# Designing a minibinder against a tetracyclin repressor-like domain

The target is a tetracyclin repressor-like C-terminal domain-containing protein from Micromonosporaceae, and the binder is a helical miniprotein of 92 residues.

Target sequence: MSYYFTVSGDDVWDPALRIGHLFVSLADGAAVVLGIPSGLAPSDDDTCEVDPQVFPRFVGALFECYSESRHPVRRDLIRGILLTSLVLLDRGGLEVPPGFRGERELVEAVRLLAKAM

Starting design: DARKAFYVFLLSEAVKRGLVSISFLKDLSYMLKNPASYPSKEIYKYMVKLRKAVREVAKAEGLDEEEAHEDMDELFADGDLFSEVVDEVAKQ

Computed backbone of the complex, before any changes:
Amino acid sequence: MSYYFTVSGDDVWDPALRIGHLFVSLADGAAVVLGIPSGLAPSDDDTCEVDPQVFPRFVGALFECYSESRHPVRRDLIRGILLTSLVLLDRGGLEVPPGFRGERELVEAVRLLAKAM
Amino acid sequence: DARKAFYVFLLSEAVKRGLVSISFLKDLSYMLKNPASYPSKEIYKYMVKLRKAVREVAKAEGLDEEEAHEDMDELFADGDLFSEVVDEVAKQ
């Protein structure tokens, strides 16, 4: 069975189960470190509702953390979570972080990653 | 190569079982090679349909559904290879 991510009931990502569980775990771990909620609400039925208010703020914090850090390990650990999250924001019609669209390398990386999502 | 042959098998079976059509595969192939010409969500909907079809094939063939799903995600990321696979399926 695949996993499902939804925004306001609209399907935005259907990863393989282990991939979906991995993303939720990584995102929640990052949320703890950042001191904010992720906005991901997983259920018993292998679905995860994405909170349209909380999740964009979480992704904004990820983007800020990534953009402001010079630490190569922090950037590497955050980048994967950030890129996947940005695909979800875009597909969900949710607001992307201010300044994201001016980051041409990240915009292209999100576009390419979306092909595997 | 063995990887390409496996993808051809999965997609050929999906077509034989009526889960997707050759024209659907060709449309998706064009989208994956020209992703800037389409909304990401439109391409996503096509990929969802094919992933579901491939999982059904994997289940029917006694293959690991999760592995087949992950293999398809790898194929989607390679638009040139996807196009080659579709061309081969269309020959059958």

The starting design meets the target through helices 3 and 4. On helix 3, Tyr44 lies against the target's Asp11 to Asp14, Arg91 and Met117, hydrogen bonding to both aspartates and to the backbone. The binder's Lys41 and Arg51 form salt bridges with the target's Asp10 and Asp14 respectively, while Met47 rests against its Lys115 and Arg55 reaches its N-terminus. On helix 4, Glu66, His69 and Glu70 follow the target from Asp14 to Arg18.

All structures and binding outcomes here are computed, and none is measured. Each variant is compared with the reference, the best design up to that point.

## 1. Serine in place of Asp73

With serine in place of Asp73, predicted binding is about the same. Both residues only graze the target's Lys115 and Ala116, so the negative charge seems to contribute little. The binder's Arg55 and Glu66 lose hydrogen bonds to the target backbone, and contacts form elsewhere. The starting design remains the reference.

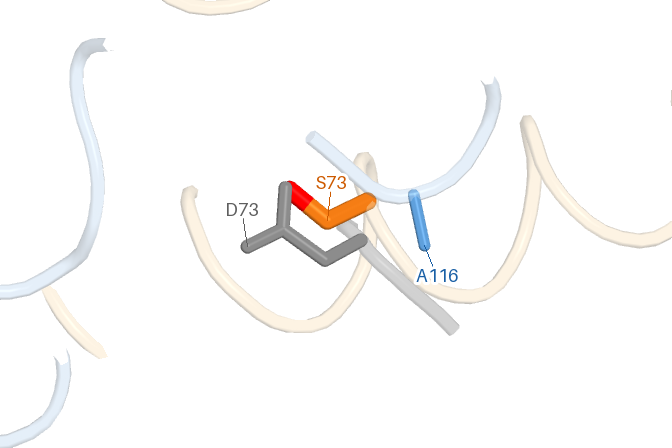
Serine in place of Asp73 near the target's Ala116, with the old side chain gray, the new one orange and the target blue. Each close-up shows one of several predicted models, with close polar atoms joined by dashes; some don't hold up in repeat predictions, and the text doesn't count them.

## 2. Glutamate in place of Lys41

Glutamate in place of Lys41 makes predicted binding far weaker. The lysine pairs with the target's Asp10, whereas the variant cannot be placed reliably on the target. Reversing the charge beside Asp10 and Asp11 probably turns attraction into repulsion. Lys41 stays.

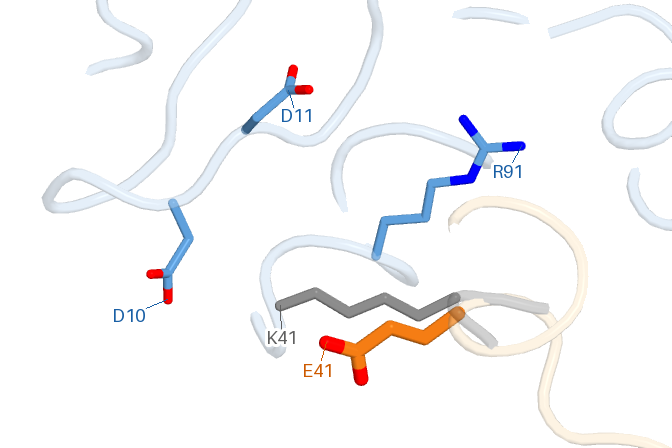
Glutamate in place of Lys41, with the target's Asp10, Asp11 and Arg91.

## 3. Lysine in place of Arg55

When lysine stands in place of Arg55, predicted binding is much weaker. The arginine lies against the target's Met1 and Ser2 and hydrogen bonds to the Met1 backbone; with lysine, no trustworthy complex emerges. The charge is unchanged, so arginine's reach or broad guanidinium group may matter. That bond alone is a poor explanation, since variant 1 loses it harmlessly. Arg55 is retained.

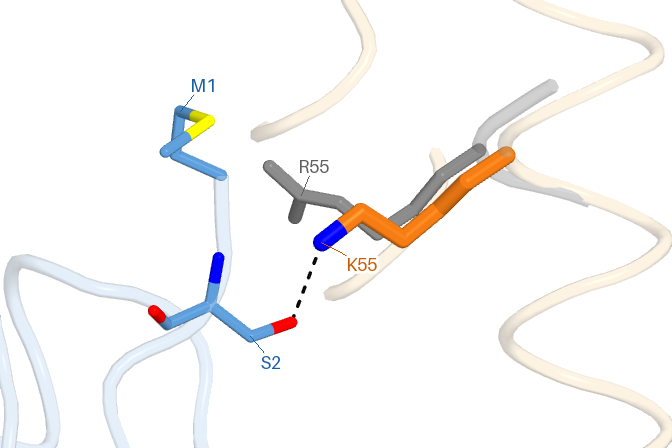
Lysine in place of Arg55, with the target's Met1 and Ser2.

## 4. Glutamine in place of Met47

Predicted binding is stronger with glutamine in place of Met47. Methionine simply rests against the target's Lys115, but glutamine hydrogen bonds to that residue's backbone. An amide on a side chain of similar length plausibly suits this polar spot. On helix 2, the binder's Leu32 and Pro35 also come against Lys115, and Pro35 meets Arg111. This variant becomes the reference.

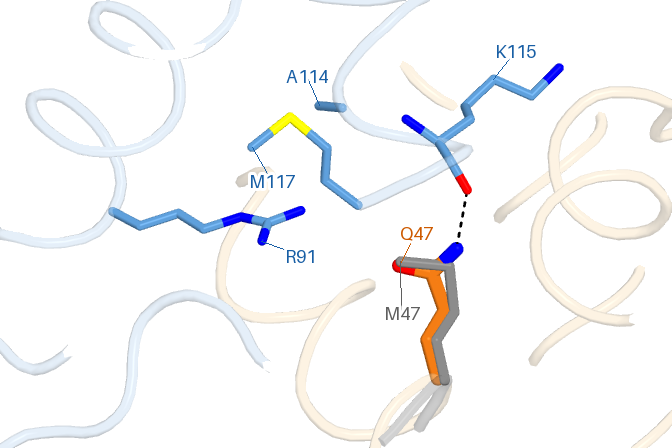
Glutamine in place of Met47, with the target's Arg91, Ala114, Lys115 and Met117.

## 5. Phenylalanine in place of Val48

Phenylalanine in place of Val48 gives weaker predicted binding. Valine only brushes the target's Asp11 and Asp14. The larger ring presses against Tyr4 and Asp14, while the binder's Tyr44 loses its hydrogen bond to Asp11. The added bulk may crowd a polar network, costing more than the new contact provides. Val48 is kept.

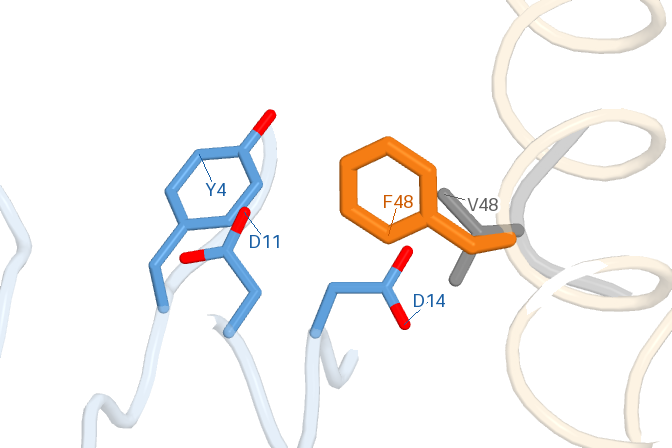
Phenylalanine in place of Val48, with the target's Tyr4, Asp11 and Asp14.

## 6. Alanine in place of Glu66

With alanine in place of Glu66, predicted binding is far weaker. Glutamate lies along the target's Leu17 and hydrogen bonds to its backbone, whereas alanine makes no lasting contact. The binder's Arg55 and His69 also lose bonds to the backbone of Met1 and Ala16, suggesting that this whole edge loosens. The change is dropped.

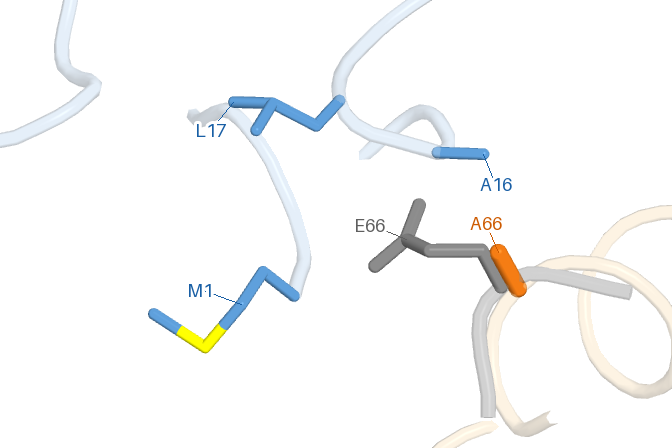
Alanine in place of Glu66, with the target's Met1, Ala16 and Leu17.

## 7. Asparagine in place of Ser40

Asparagine in place of Ser40 leaves predicted binding essentially unchanged. Each hydrogen bonds to the target's Arg91, so either small polar side chain appears adequate. The reference keeps serine.

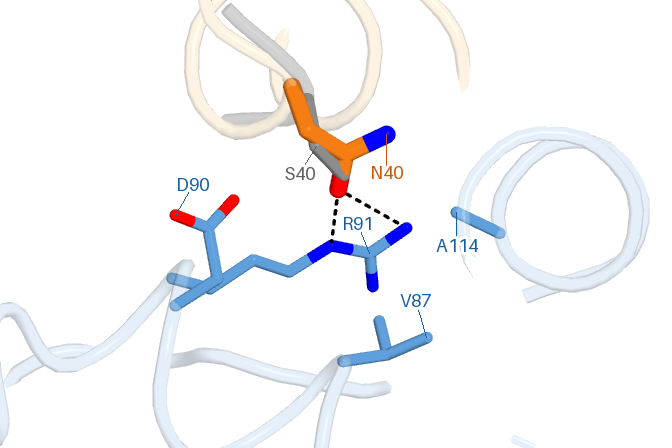
Asparagine in place of Ser40, with the target's Val87, Asp90, Arg91 and Ala114.

## 8. Glutamine in place of Arg51

Predicted binding becomes much weaker with glutamine in place of Arg51. The arginine links two parts of the target, forming a salt bridge with Asp14 and a hydrogen bond to the backbone of the C-terminal Met117. The variant yields no dependable binding arrangement. Shorter and neutral, glutamine presumably cannot make the same link. Arg51 remains.

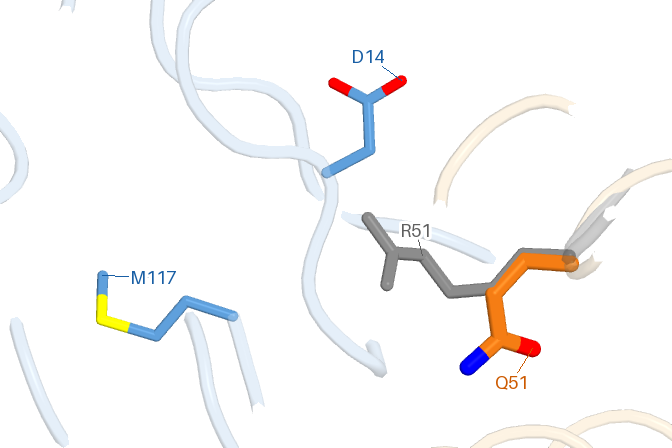
Glutamine in place of Arg51, with the target's Asp14 and Met117.

## 9. Glutamine in place of His69

For glutamine in place of His69, predicted binding is far weaker. Histidine sits against the target's Pro15 and Ala16 and bonds to the backbone of Asp14 and Ala16. Glutamine keeps the Asp14 bond and adds one to Ser2, but gives up Pro15 and Ala16. The binder's Arg55 and Glu66 lose their backbone bonds too. The ring likely supplies a fit that a flexible amide cannot, and His69 stays.

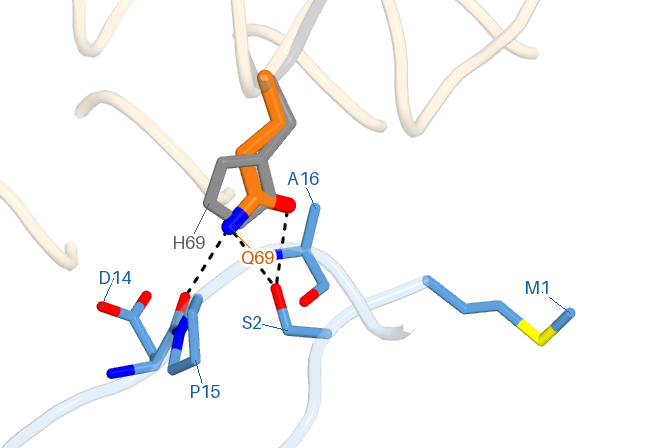
Glutamine in place of His69, with the target's Met1, Ser2 and Asp14 to Ala16.

## 10. Glycine in place of Ala36

Glycine in place of Ala36 makes little difference to predicted binding. Alanine's methyl group touches the target's Arg111. Glycine scarcely reaches it, and the binder's Pro35 loses touch with it as well, so these nonpolar contacts seem dispensable. The reference is unchanged.

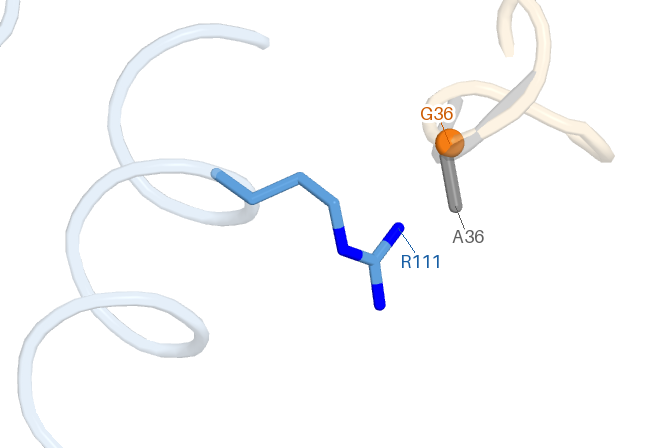
Glycine in place of Ala36, with the target's Arg111.

## 11. Methionine in place of Phe76

With methionine in place of Phe76, predicted binding is stronger. Both only skim the target's Lys115, so direct contact does not explain the result. Elsewhere, the binder's Gln47 gains a hydrogen bond to the backbone of Ala114, and its Glu70 meets Ile19. The more flexible side chain may let the helices settle against the target. Met76 joins Gln47 in the new reference.

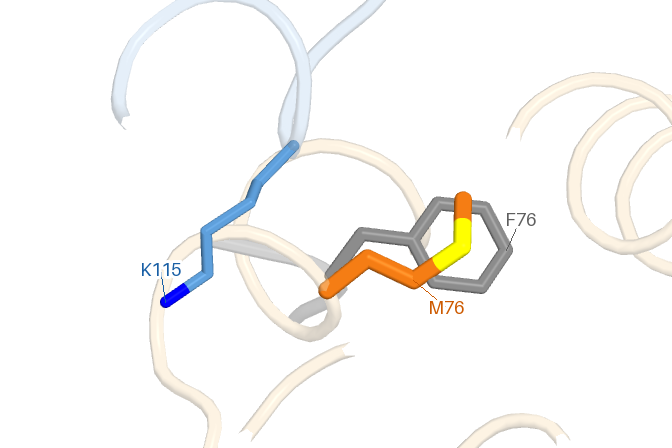
Methionine in place of Phe76, with the target's Lys115.

## 12. Isoleucine in place of Gln47

Isoleucine in place of Gln47 gives far weaker predicted binding. Glutamine bonds to the backbone of the target's Ala114 and Lys115, while isoleucine can only lean against Lys115. The binder's Tyr44, His69 and Glu70 also lose contacts. Glutamine now outperforms both nonpolar residues seen here, which points to the value of its amide, though isoleucine's branching may add to the cost. Gln47 is retained.

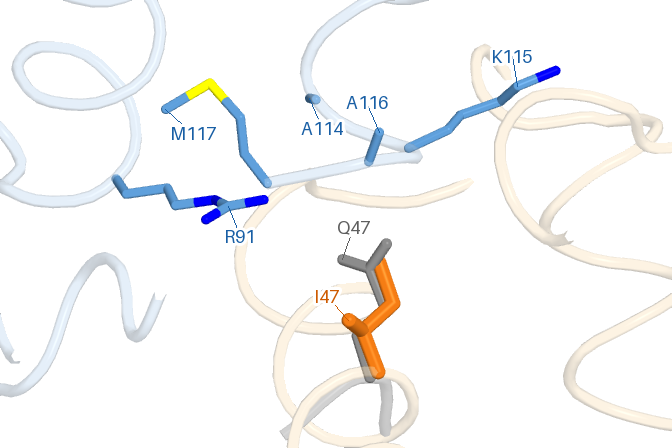
Isoleucine in place of Gln47, with the target's Arg91 and Ala114 to Met117.

## 13. Serine in place of Pro35

Predicted binding is stronger when serine stands in place of Pro35. Proline rests against the target's Arg111 and Lys115. Serine keeps the Lys115 contact and hydrogen bonds to Arg111, and the binder's Asp73 settles against Ala116. A hydroxyl probably suits the arginine better than a nonpolar ring does. This variant becomes the reference.

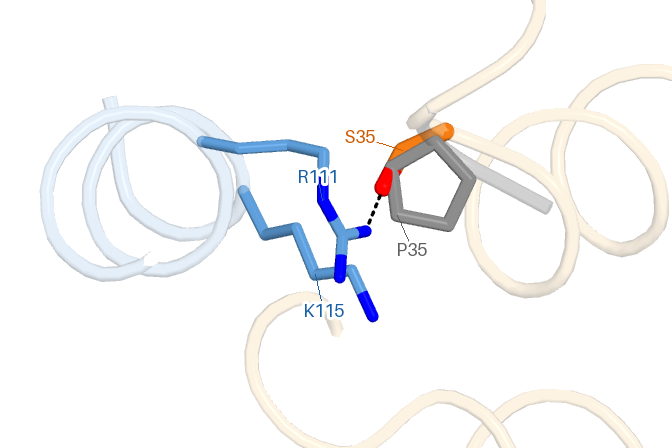
Serine in place of Pro35, with the target's Arg111 and Lys115.

## 14. Phenylalanine in place of Tyr30

Phenylalanine in place of Tyr30 leaves predicted binding about level. Neither ring on helix 2 holds a contact with the target. The salt bridge from the binder's Lys41 to Asp10, absent in the current reference, reappears without evident benefit. Tyr30 stays.

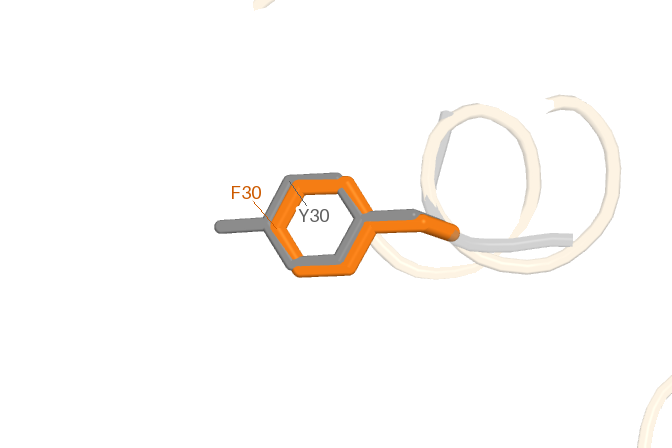
Phenylalanine in place of Tyr30, with no target residue close enough to draw.

## 15. Alanine in place of Ser83

With alanine in place of Ser83, predicted binding hardly moves. This helix 5 position engages the target in neither form, and a new hydrogen bond from the binder's His69 to the target's Ser2 brings no clear gain. The change is not kept.

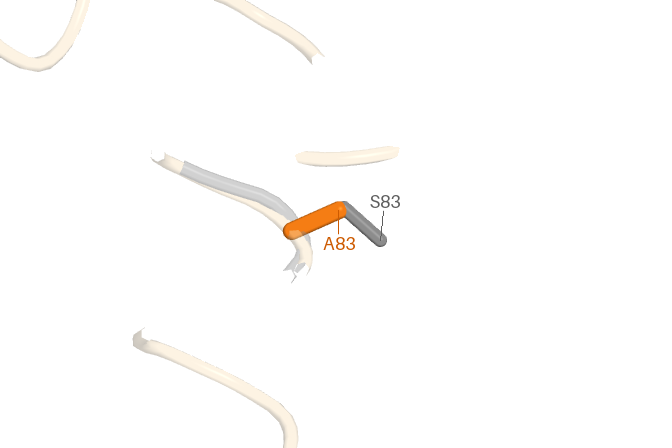
Alanine in place of Ser83, with no target residue within drawing range.

## 16. Glutamine in place of Lys26

Predicted binding is much the same with glutamine in place of Lys26. Neither residue makes a persistent target contact, which likely explains why the charge can go. The binder's Lys41 again pairs with Asp10. The reference stands.

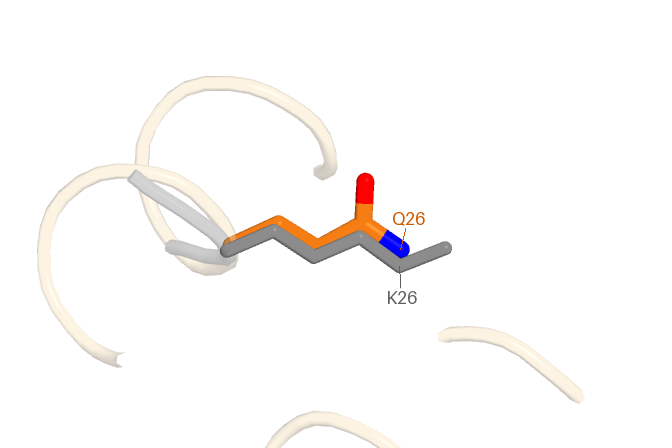
Glutamine in place of Lys26, with no target residue near enough to show.

## 17. Phenylalanine in place of Glu66

Phenylalanine in place of Glu66 makes predicted binding far weaker. The ring touches the target's Met1, abandoning both the contact with Leu17 and the bond to its backbone. Since alanine also fares badly, glutamate's combination of reach and polarity appears to matter, and Glu66 stays.

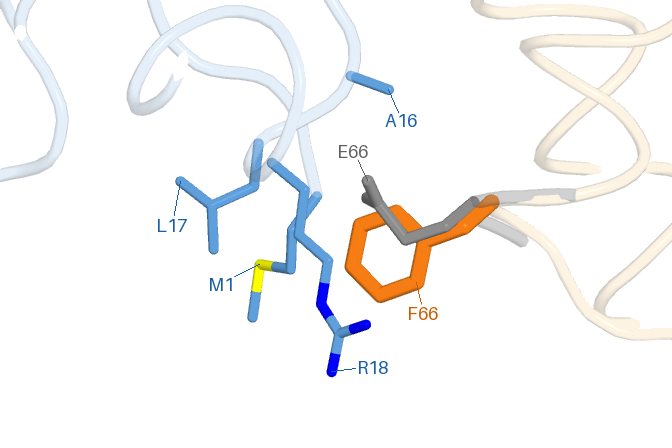
Phenylalanine in place of Glu66, with the target's Met1 and Ala16 to Arg18.

## 18. Tyrosine in place of Phe6

Tyrosine in place of Phe6 has no appreciable effect on predicted binding. Both lie on helix 1 without a stable target contact, so the added hydroxyl finds no partner there. Phe6 is kept.

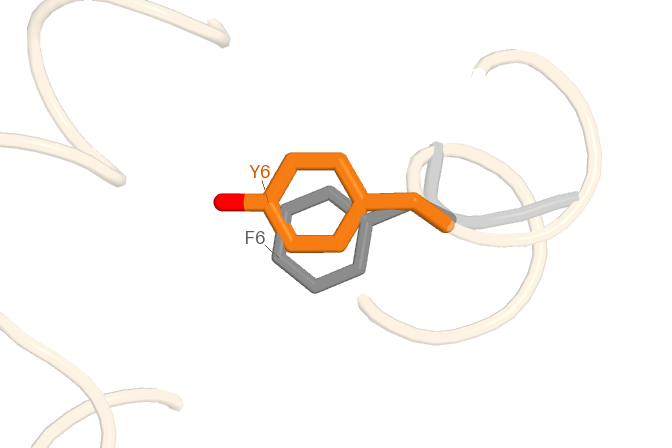
Tyrosine in place of Phe6, with no target residue close enough to draw.

## The final design and what the target favors

The best design is variant 13, carrying Ser35, Gln47 and Met76. Its predicted binding is far stronger than that of the starting design, and its interface is modelled with confidence.

Final design: DARKAFYVFLLSEAVKRGLVSISFLKDLSYMLKNSASYPSKEIYKYQVKLRKAVREVAKAEGLDEEEAHEDMDELMADGDLFSEVVDEVAKQ

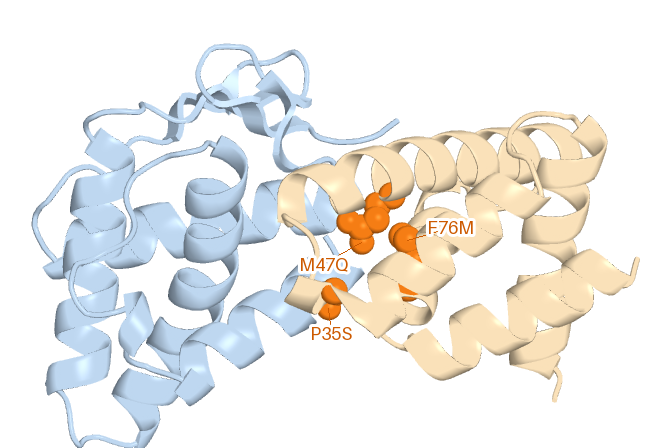
The final complex, with the target pale blue, the binder pale orange and the side chains that differ from the start as orange spheres.

The predictions favor a binder that hydrogen bonds to the target's exposed backbone and complements its charges. On helix 3, Tyr44 is central by its contacts, although it is never varied. Position 51 favors arginine, spanning the target's Asp14 and Met117, and position 47 an amide for the backbone of Ala114 and Lys115. Lys41 and Arg55 are also worth preserving, even though the former ends up against the target's Arg91 and the latter has no steady contact in the final model.

On helix 4, the predictions favor Glu66 along the target's Leu17, the His69 ring against its Pro15 and Ala16, and methionine over phenylalanine at 76. Small polar residues at binder positions 35 and 40 suit the target's Arg111 and Arg91.

The changes to avoid are a negative charge at 41, a bulky ring at 48, nonpolar residues at 47 or 66, and seemingly mild swaps at 51, 55 or 69. The conservative changes tried away from the interface leave predicted binding about where it is.